Q: A phenylalanine on a target loop sits amid residues from all three CDRs of this nanobody. The target is a helix-turn-helix transcriptional regulator from Halobacteriales.

Target sequence: MSDSSERLEVWCAGEEWCPITTTATLVGKKWHPVIVHRLLDGGPSGFNELKDDVDGISSKVLSDSLEDLQEKGLVAREVISEQPFRVHYSLTDRGASLEPVIAAMAEWGAEHLRAPEQ

Starting nanobody: ELQLVESGGGLVQAGGSLTVSCAASGRIPRNSLMGWSRQAPGKERELVAGILDYGLTNYADSVKGRFTISRDNAKNTLYLQMNSLKPEDTAMYYCAANDGGGDYHTLLSDADYWGQGTQVTVSG

The predicted pose of the binder on its target:
């Protein structure tokens, strides 16, 4: 178990490099953390499988989100069959390394935020 | 919403050639799958050809070696070059596209976008 007693020594002043704001830019889109979480939990998946599993997302928004995640180096799109062609989406090593971040978001949200009333 | 419009259909003699095209109303998504299906009168619709953004293609056995699919992403246009046409190729030809799906068979019934079709009639 990692000891988390060491303080973060990063200085985040101004518009230069800051690990907090840089990370927020990577995962700060509405659907990005949810897509990453789904790929962490369920592994490599086809587009329609992801669309069915991410409740409320449209095909257009999922496509745009996956393109952005690919550009950011978090998701890979792979041809897994050529005849007939089939495609899967998966996390890169960098994308998979976000697990502690996603887990922290989920834990904090579960503890401090309420689910919508029915 | 992306609209697809086919053109280039018509009447052609057996053994002839024809190119049909499909113009998209806007930029085609990078991860898109595009393709062609066709339906002859009284028959079920069938896949003809598909192409991924990376240039990987699939063809129905009945058209392999005679038809060539291509796409021009700069012009947002999909093409089907049809050579050595046979009367059996007579059909309405439909363009289809998916946003991020890459599975060939989804072009037949699960496409996100469809064109209205263009008629190809091969006499002879």
């Amino acid at each position: 178990m990692s000891d988390s007693s060491e303080r973060l020594e990063v200085w985040c002043a101004g518009e230069e490099w800051c690990p907090i704001t840089t990370t927020a830019t990577l995962v700060g889109k509405k659907w990005h953390p949810v897509i990453v979480h789904r790929l962490l939990d369920g592994g490599p998946s086809g587009f329609n499988e992801l669309k069915d599993d991410v409740d409320g997302i449209s095909s257009k928004v999922l496509s745009d989100s996956l393109e952005d995640l690919q550009e950011k180096g978090l998701v890979a799109r792979e041809v897994i069959s050529e005849q007939p062609f089939r495609v899967h989406y998966s996390l890169t090593d960098r994308g998979a390394s976000l697990e502690p971040v996603i887990a922290a978001m989920a834990e904090w949200g579960a503890e401090h935020l309420r689910a919508p009333e029915q | 919403e992306l609209q697809l419009v086919e053109s280039g259909g018509g009447l052609v003699q057996a053994g002839g050639s024809l190119t049909v095209s499909c113009a998209a109303s806007g930029r085609i998504p990078r991860n898109s799958l595009m393709g062609w299906s066709r339906q002859a009168p009284g028959k079920e619709r069938e896949l003809v050809a598909g192409i991924l953004d990376y240039g990987l293609t699939n063809y129905a056995d009945s058209v392999k070696g005679r038809f060539t699919i291509s796409r021009d992403n700069a012009k947002n246009t999909l093409y089907l070059q049809m050579n050595s046409l046979k009367p059996e190729d007579t059909a309405m030809y439909y363009c289809a596209a998916n946003d991020g799906g890459g599975d060939y068979h989804t072009l037949l019934s699960d496409a996100d976008y469809w064109g209205q079709g263009t008629q190809v009639t091969v006499s002879g």

How do they meet?

A: Every structure and binding change here is computed, not measured. Numbering is sequential along each chain, not by antibody convention. The binder's Leu33, Leu52, Leu56, Asn58 and Tyr104 surround that phenylalanine, target Phe85. Each design is built on the reference, the best so far, and compared with it.

Q: Does p.Asn58Tyr + p.Gly102Phe help or harm binding?

A: It harms predicted binding greatly. Asn58 in CDR2 hydrogen-bonds to target Gln83 and the backbone of Glu82 and Phe85, while Gly102 in CDR3 skims the target. The variant has no reliable pose, and the mutations' effects cannot be separated here.

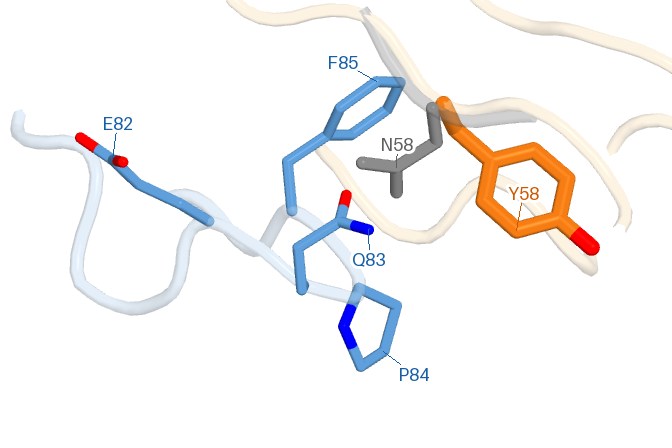
The p.Asn58Tyr mutation on the reference pose, old side chain gray, new one orange, and target Glu82 to Phe85 blue. These views use one predicted model apiece and draw its polar contacts as dashes; the text goes by what most predictions agree on, which may be fewer bonds.

Q: Does p.Gly101Trp weaken the interaction?

A: Yes, the predicted interaction weakens sharply. Gly101 in CDR3 grazes target Phe47 and Arg77. The variant cannot be placed confidently, perhaps because an indole has no room there.

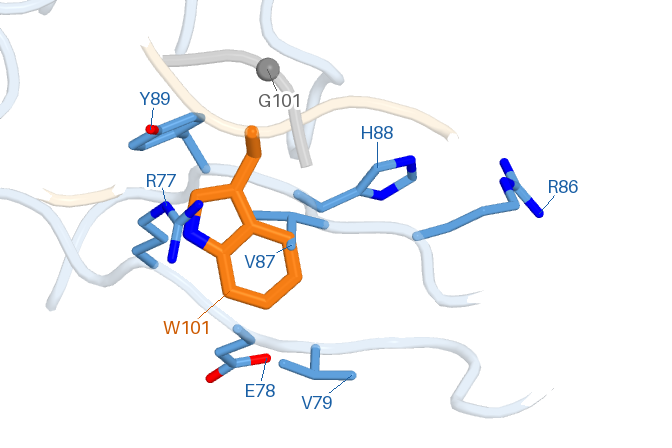
The p.Gly101Trp mutation on the reference pose, near target Arg77, Val87 and Tyr89.

Q: Is p.Gly100Asn a downgrade from the reference?

A: Yes, a large predicted downgrade. Gly100 hydrogen-bonds through its backbone to target Tyr89. No dependable pose emerges with asparagine, whose side chain may crowd this close approach.

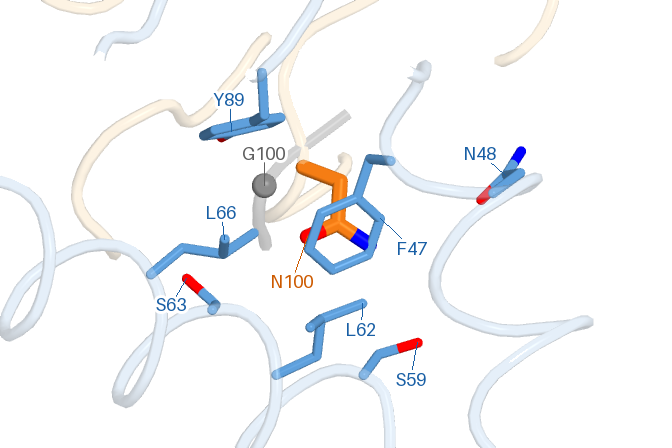
The p.Gly100Asn mutation on the reference pose, near target Phe47, Ser63 and Tyr89.

Q: Does p.Asn31Asp + p.Gly101Pro help or harm?

A: It harms modelled binding. Asn31 in CDR1 hydrogen-bonds to target Gln70 and lies against Arg77. Aspartate lacks the amide donor and proline constrains the backbone, but the pose is too uncertain to blame either.

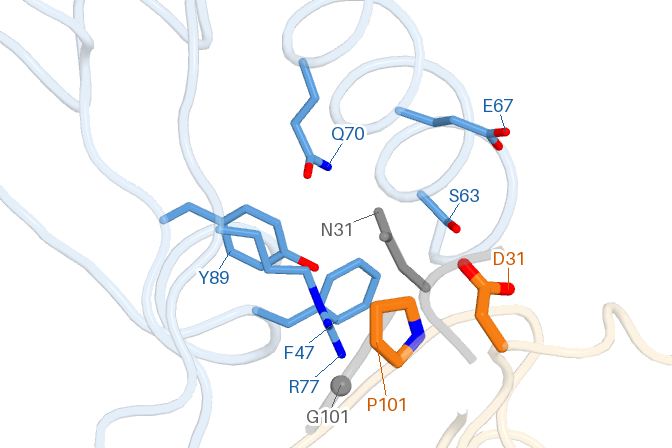
The p.Asn31Asp + p.Gly101Pro pair, with target Phe47, Gln70 and Arg77.

Q: Does p.Asn58Phe loosen the interaction?

A: Yes, severely, in the prediction, leaving no trustworthy pose. Phenylalanine cannot reproduce the amide's hydrogen bonds to the target loop. The earlier tyrosine design also fits a need for something small and polar.

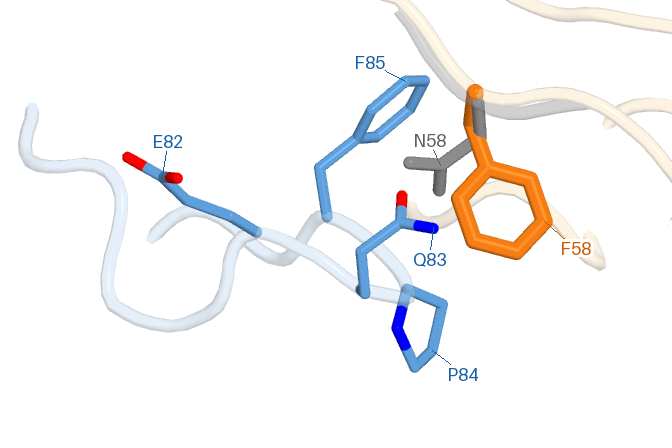
The p.Asn58Phe mutation on the reference pose, beside target Glu82 to Phe85.

Q: Should p.Tyr54Pro count as a downgrade?

A: No, it is predicted to be a lateral move, and the reference stays. Tyr54 in CDR2 only brushes target Gln70 and Arg77, and proline makes no lasting contact, so apparently little is lost.

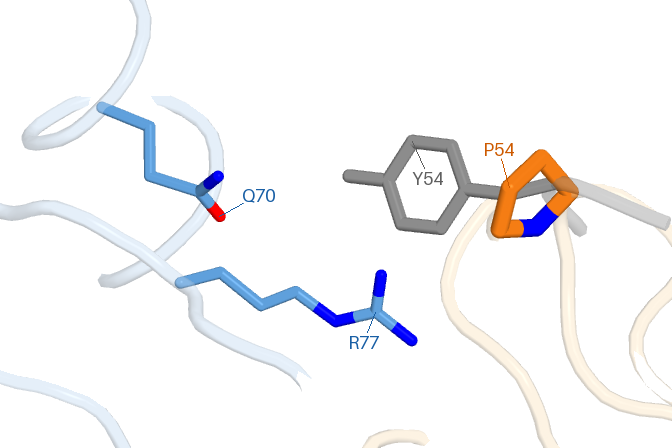
The p.Tyr54Pro mutation, with target Gln70 and Arg77.

Q: Tell me plainly whether p.Thr106Ser helps or harms.

A: It helps predicted binding and becomes the reference. Either residue at this CDR3 position hardly reaches target Asn48, but binder Asp103 gains a salt bridge to target Arg86. Removing the methyl may let the loop settle differently.

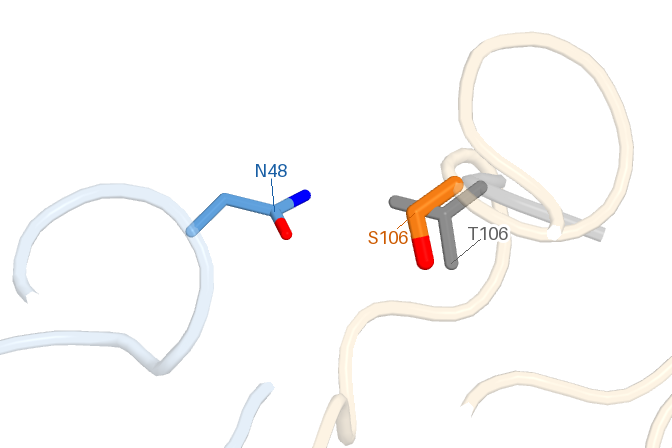
The p.Thr106Ser mutation beside target Asn48.

Q: Does p.Asn31Ser + p.Ser106Asn weaken the interaction?

A: Yes, it weakens in the model. The shorter Ser31 keeps its contacts with target Arg77 but loses the hydrogen bond to Gln70, and Asn106 stays marginal. Binder Asp99 gains contact with target Lys60, while the new salt bridge disappears and binder Leu52 leaves target Val87. Either mutation could be responsible.

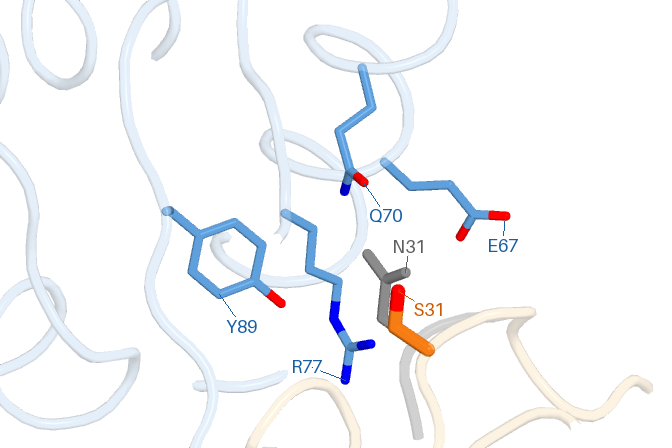
The p.Asn31Ser mutation, with target Glu67, Gln70, Arg77 and Tyr89.

Q: Is p.Tyr104Val + p.Ser106Glu a step down?

A: Yes, a steep predicted drop, with no reliable pose. Tyr104 in CDR3 rests against target Pro84 and Phe85 and pairs backbones with the latter. Losing its ring is a plausible cause, though the glutamate may contribute.

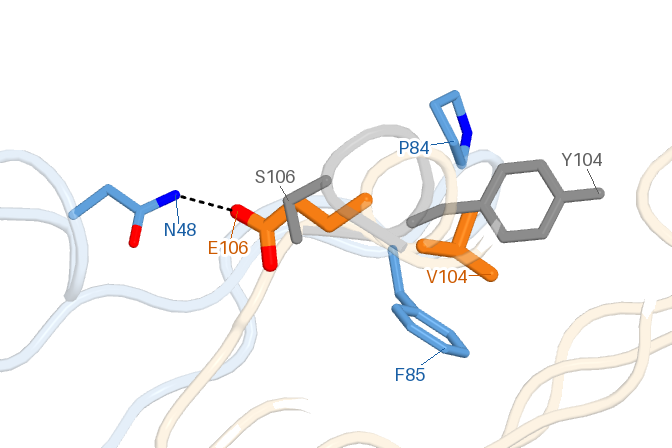
The p.Tyr104Val + p.Ser106Glu pair, with target Asn48, Pro84 and Phe85.

Q: Does p.Pro29Ser help or harm?

A: Neither, really, by prediction, so it is not kept. Serine in CDR1 hydrogen-bonds to target Ser63 and Glu67, which proline merely skims. Hydrogen bonds from binder Arg30 to target Glu67 and binder Asp103 to target Val87 vanish, possibly cancelling the gain.

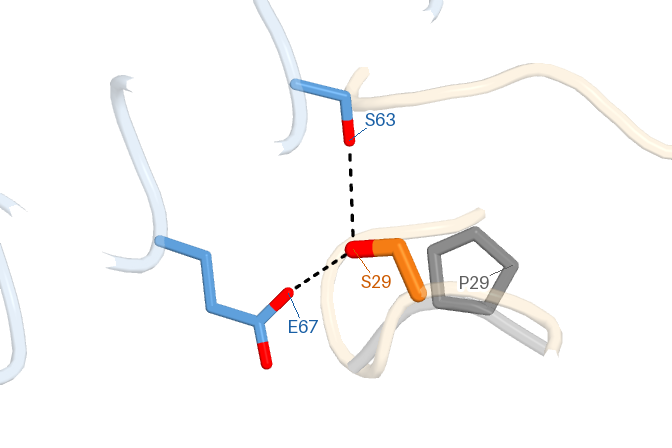
The p.Pro29Ser mutation beside target Ser63 and Glu67.

Q: Does p.Gly101Val weaken binding?

A: Yes, computed binding falls greatly, and the pose becomes uncertain. Together with the tryptophan result, this suggests that the spot by target Phe47 and Arg77 needs glycine's smallness or backbone freedom.

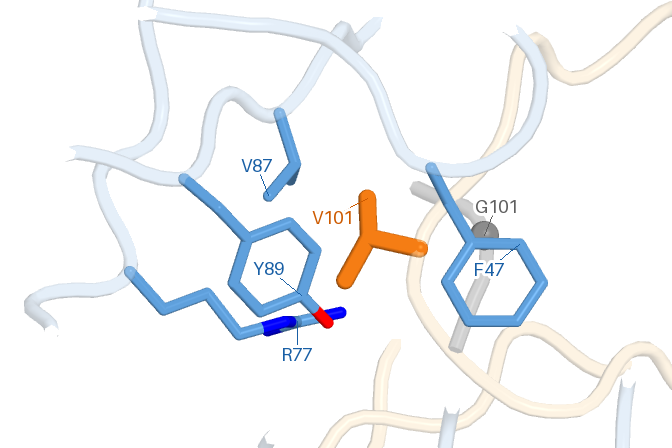
The p.Gly101Val mutation on the reference pose, near target Phe47, Arg77, Val87 and Tyr89.

Q: Is p.Gly100Ala a downgrade?

A: Yes, a predicted downgrade. Alanine keeps the backbone bond to target Tyr89 and adds contact with Phe47 and Ser63, but binder Asp99 comes away from target Ser59. Even a methyl seems to disturb the loop, though less than asparagine.

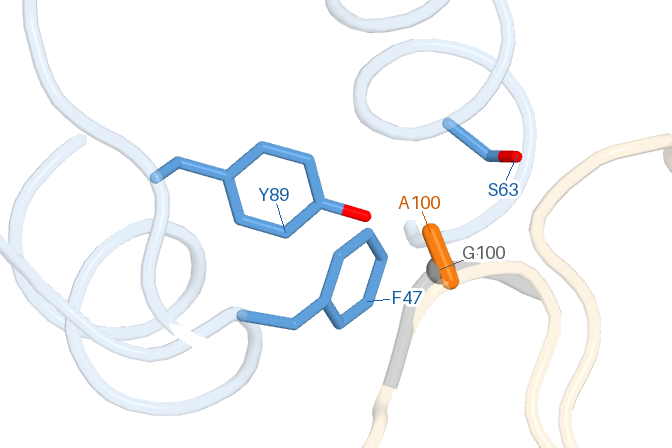
The p.Gly100Ala mutation, with target Phe47, Ser63 and Tyr89.

Q: Does p.Asp99Leu help or harm?

A: It helps in the model and is carried forward. Aspartate lies against target Ser59, whereas leucine leans on Lys60, and binder Leu56 gains contact with target Val79. Leucine may suit the hydrocarbon stretch of the lysine side chain.

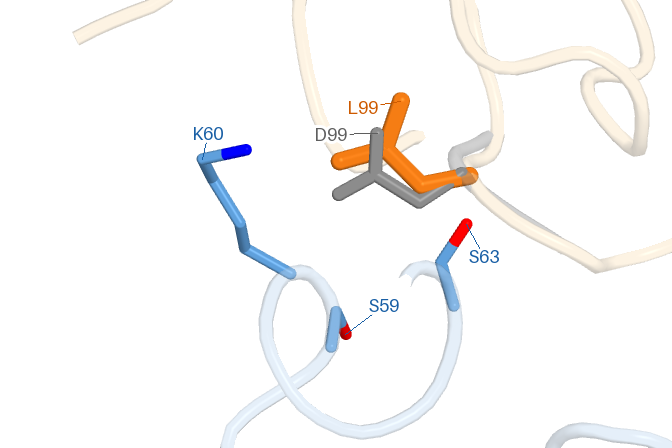
The p.Asp99Leu mutation, with target Ser59, Lys60 and Ser63.

Q: Does p.Ile51Tyr + p.Asp110Thr weaken the interaction?

A: Yes, it is predicted to weaken drastically. Ile51 in CDR2 and Asp110 in CDR3 have only glancing contact with target Phe85 and Asn48, respectively. The variant lacks a dependable pose, and those contacts do not explain the loss.

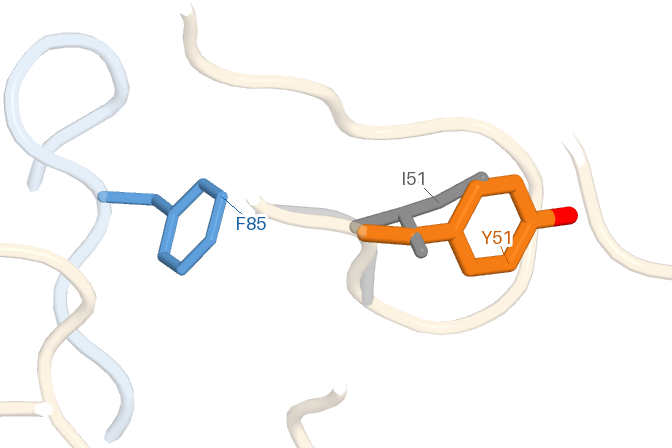
The p.Ile51Tyr mutation on the reference pose, near target Phe85.

Q: Should p.Tyr54Asn + p.Asp112Gln be considered a downgrade?

A: No, a predicted upgrade, and both enter the reference. Tyr54 by now rests on target Val79, and Asp112 in CDR3 hydrogen-bonds to target Ser59; both replacements make only faint contact. Binder Asn31 loses its backbone bond to target Arg77, and Leu56 and Leu99 lose their recent contacts. However, the backbone of binder Gly100 now bonds to target Arg77, and Gly102 pairs backbones with target Val87. Better seating of CDR3 may outweigh the losses, but neither mutation can be credited alone.

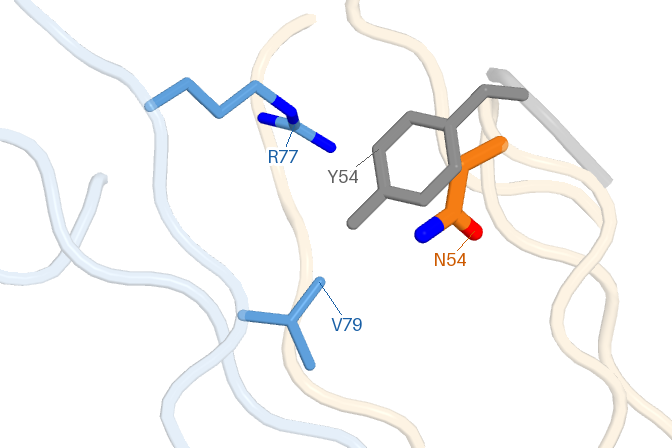
The p.Tyr54Asn mutation, with target Arg77 and Val79.

Q: Does p.Leu33Phe help or harm?

A: It harms expected binding. Both side chains reach target Phe85 from CDR1. Despite new contacts with target Glu67, Arg77 and Asn48, binder Leu52 loses target Val87 and binder Gly100 loses its bond to Arg77. The larger ring may shift the central fit.

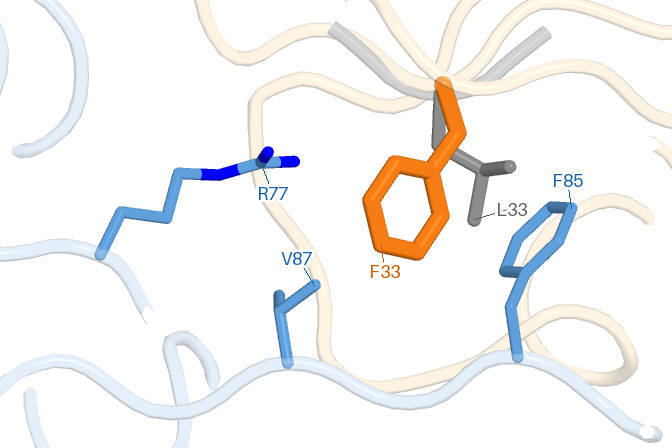
The p.Leu33Phe mutation, with target Arg77, Phe85 and Val87.

Q: Does p.Gly50Ile weaken the interaction?

A: Yes, the modelled interaction is far weaker. Gly50 in CDR2 sits just within reach of target Phe85. The variant cannot be placed reliably; a branched side chain may take space that the ring needs.

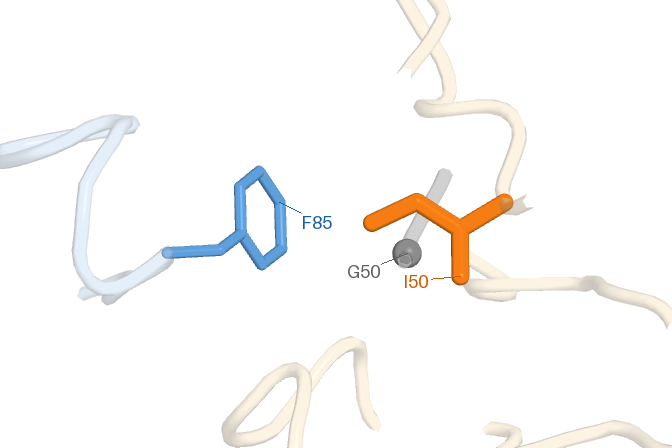
The p.Gly50Ile mutation beside target Phe85.

Q: Is p.Tyr104Asp a downgrade?

A: Yes, a large one in the prediction. Aspartate forms a salt bridge with target Arg86 but gives up tyrosine's contacts with Pro84 and Phe85. Other contacts rearrange, with some gains, but binder Asn58 loses its bond to Phe85. Charge pairing appears a poor substitute for the ring, consistent with the earlier valine design.

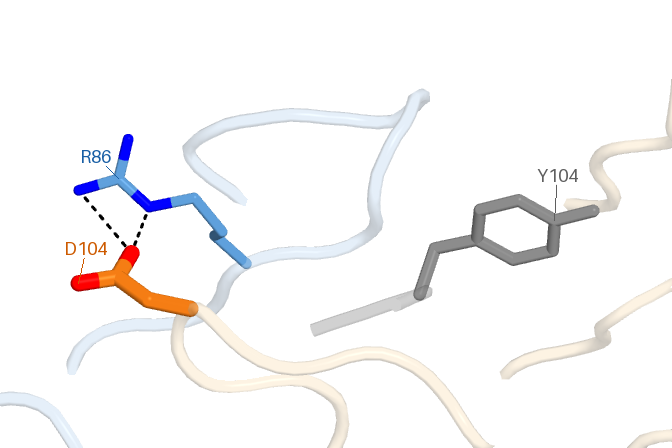
The p.Tyr104Asp mutation beside target Arg86, with the old binder laid onto the new pose.

Q: Which design is best overall?

A: The one carrying p.Tyr54Asn + p.Asp99Leu + p.Thr106Ser + p.Asp112Gln. Its predicted binding is far better than the start's, with moderate confidence in the interface.

Its sequence: ELQLVESGGGLVQAGGSLTVSCAASGRIPRNSLMGWSRQAPGKERELVAGILDNGLTNYADSVKGRFTISRDNAKNTLYLQMNSLKPEDTAMYYCAANLGGGDYHSLLSDAQYWGQGTQVTVSG

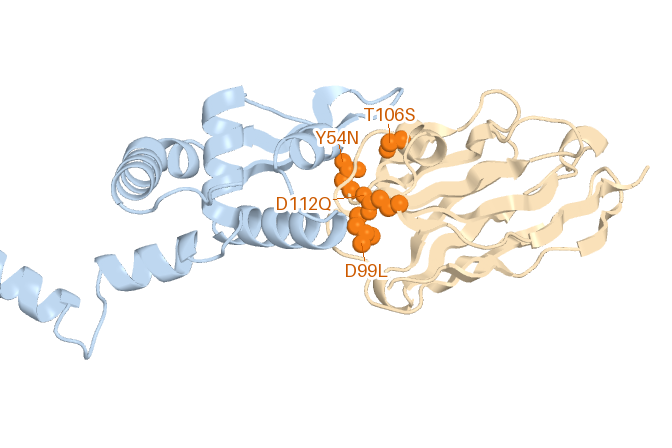
The final complex, target pale blue and binder pale orange, with side chains that differ from the start as orange spheres.

Q: What does this target want from a binder?

A: The predictions favor enclosing target Phe85 with leucines at binder positions 33, 52 and 56 and an aromatic ring at 104. They favor small amides at 58, bonding to that target loop's backbone, and probably at 31, reaching target Gln70. Glycines at 100 to 102 let the binder's backbone bond to target Arg77, Val87 and Tyr89. In the best model, binder Arg27 and Asp53 also form salt bridges with target Glu67 and Arg77, respectively.

The predicted gains come from outside this core: serine at 106, leucine at 99, and asparagine at 54 together with glutamine at 112. The predictions disfavor added side chains at 50, 100 or 101, aromatics at 33 or 58, and trading the ring at 104 for a charge.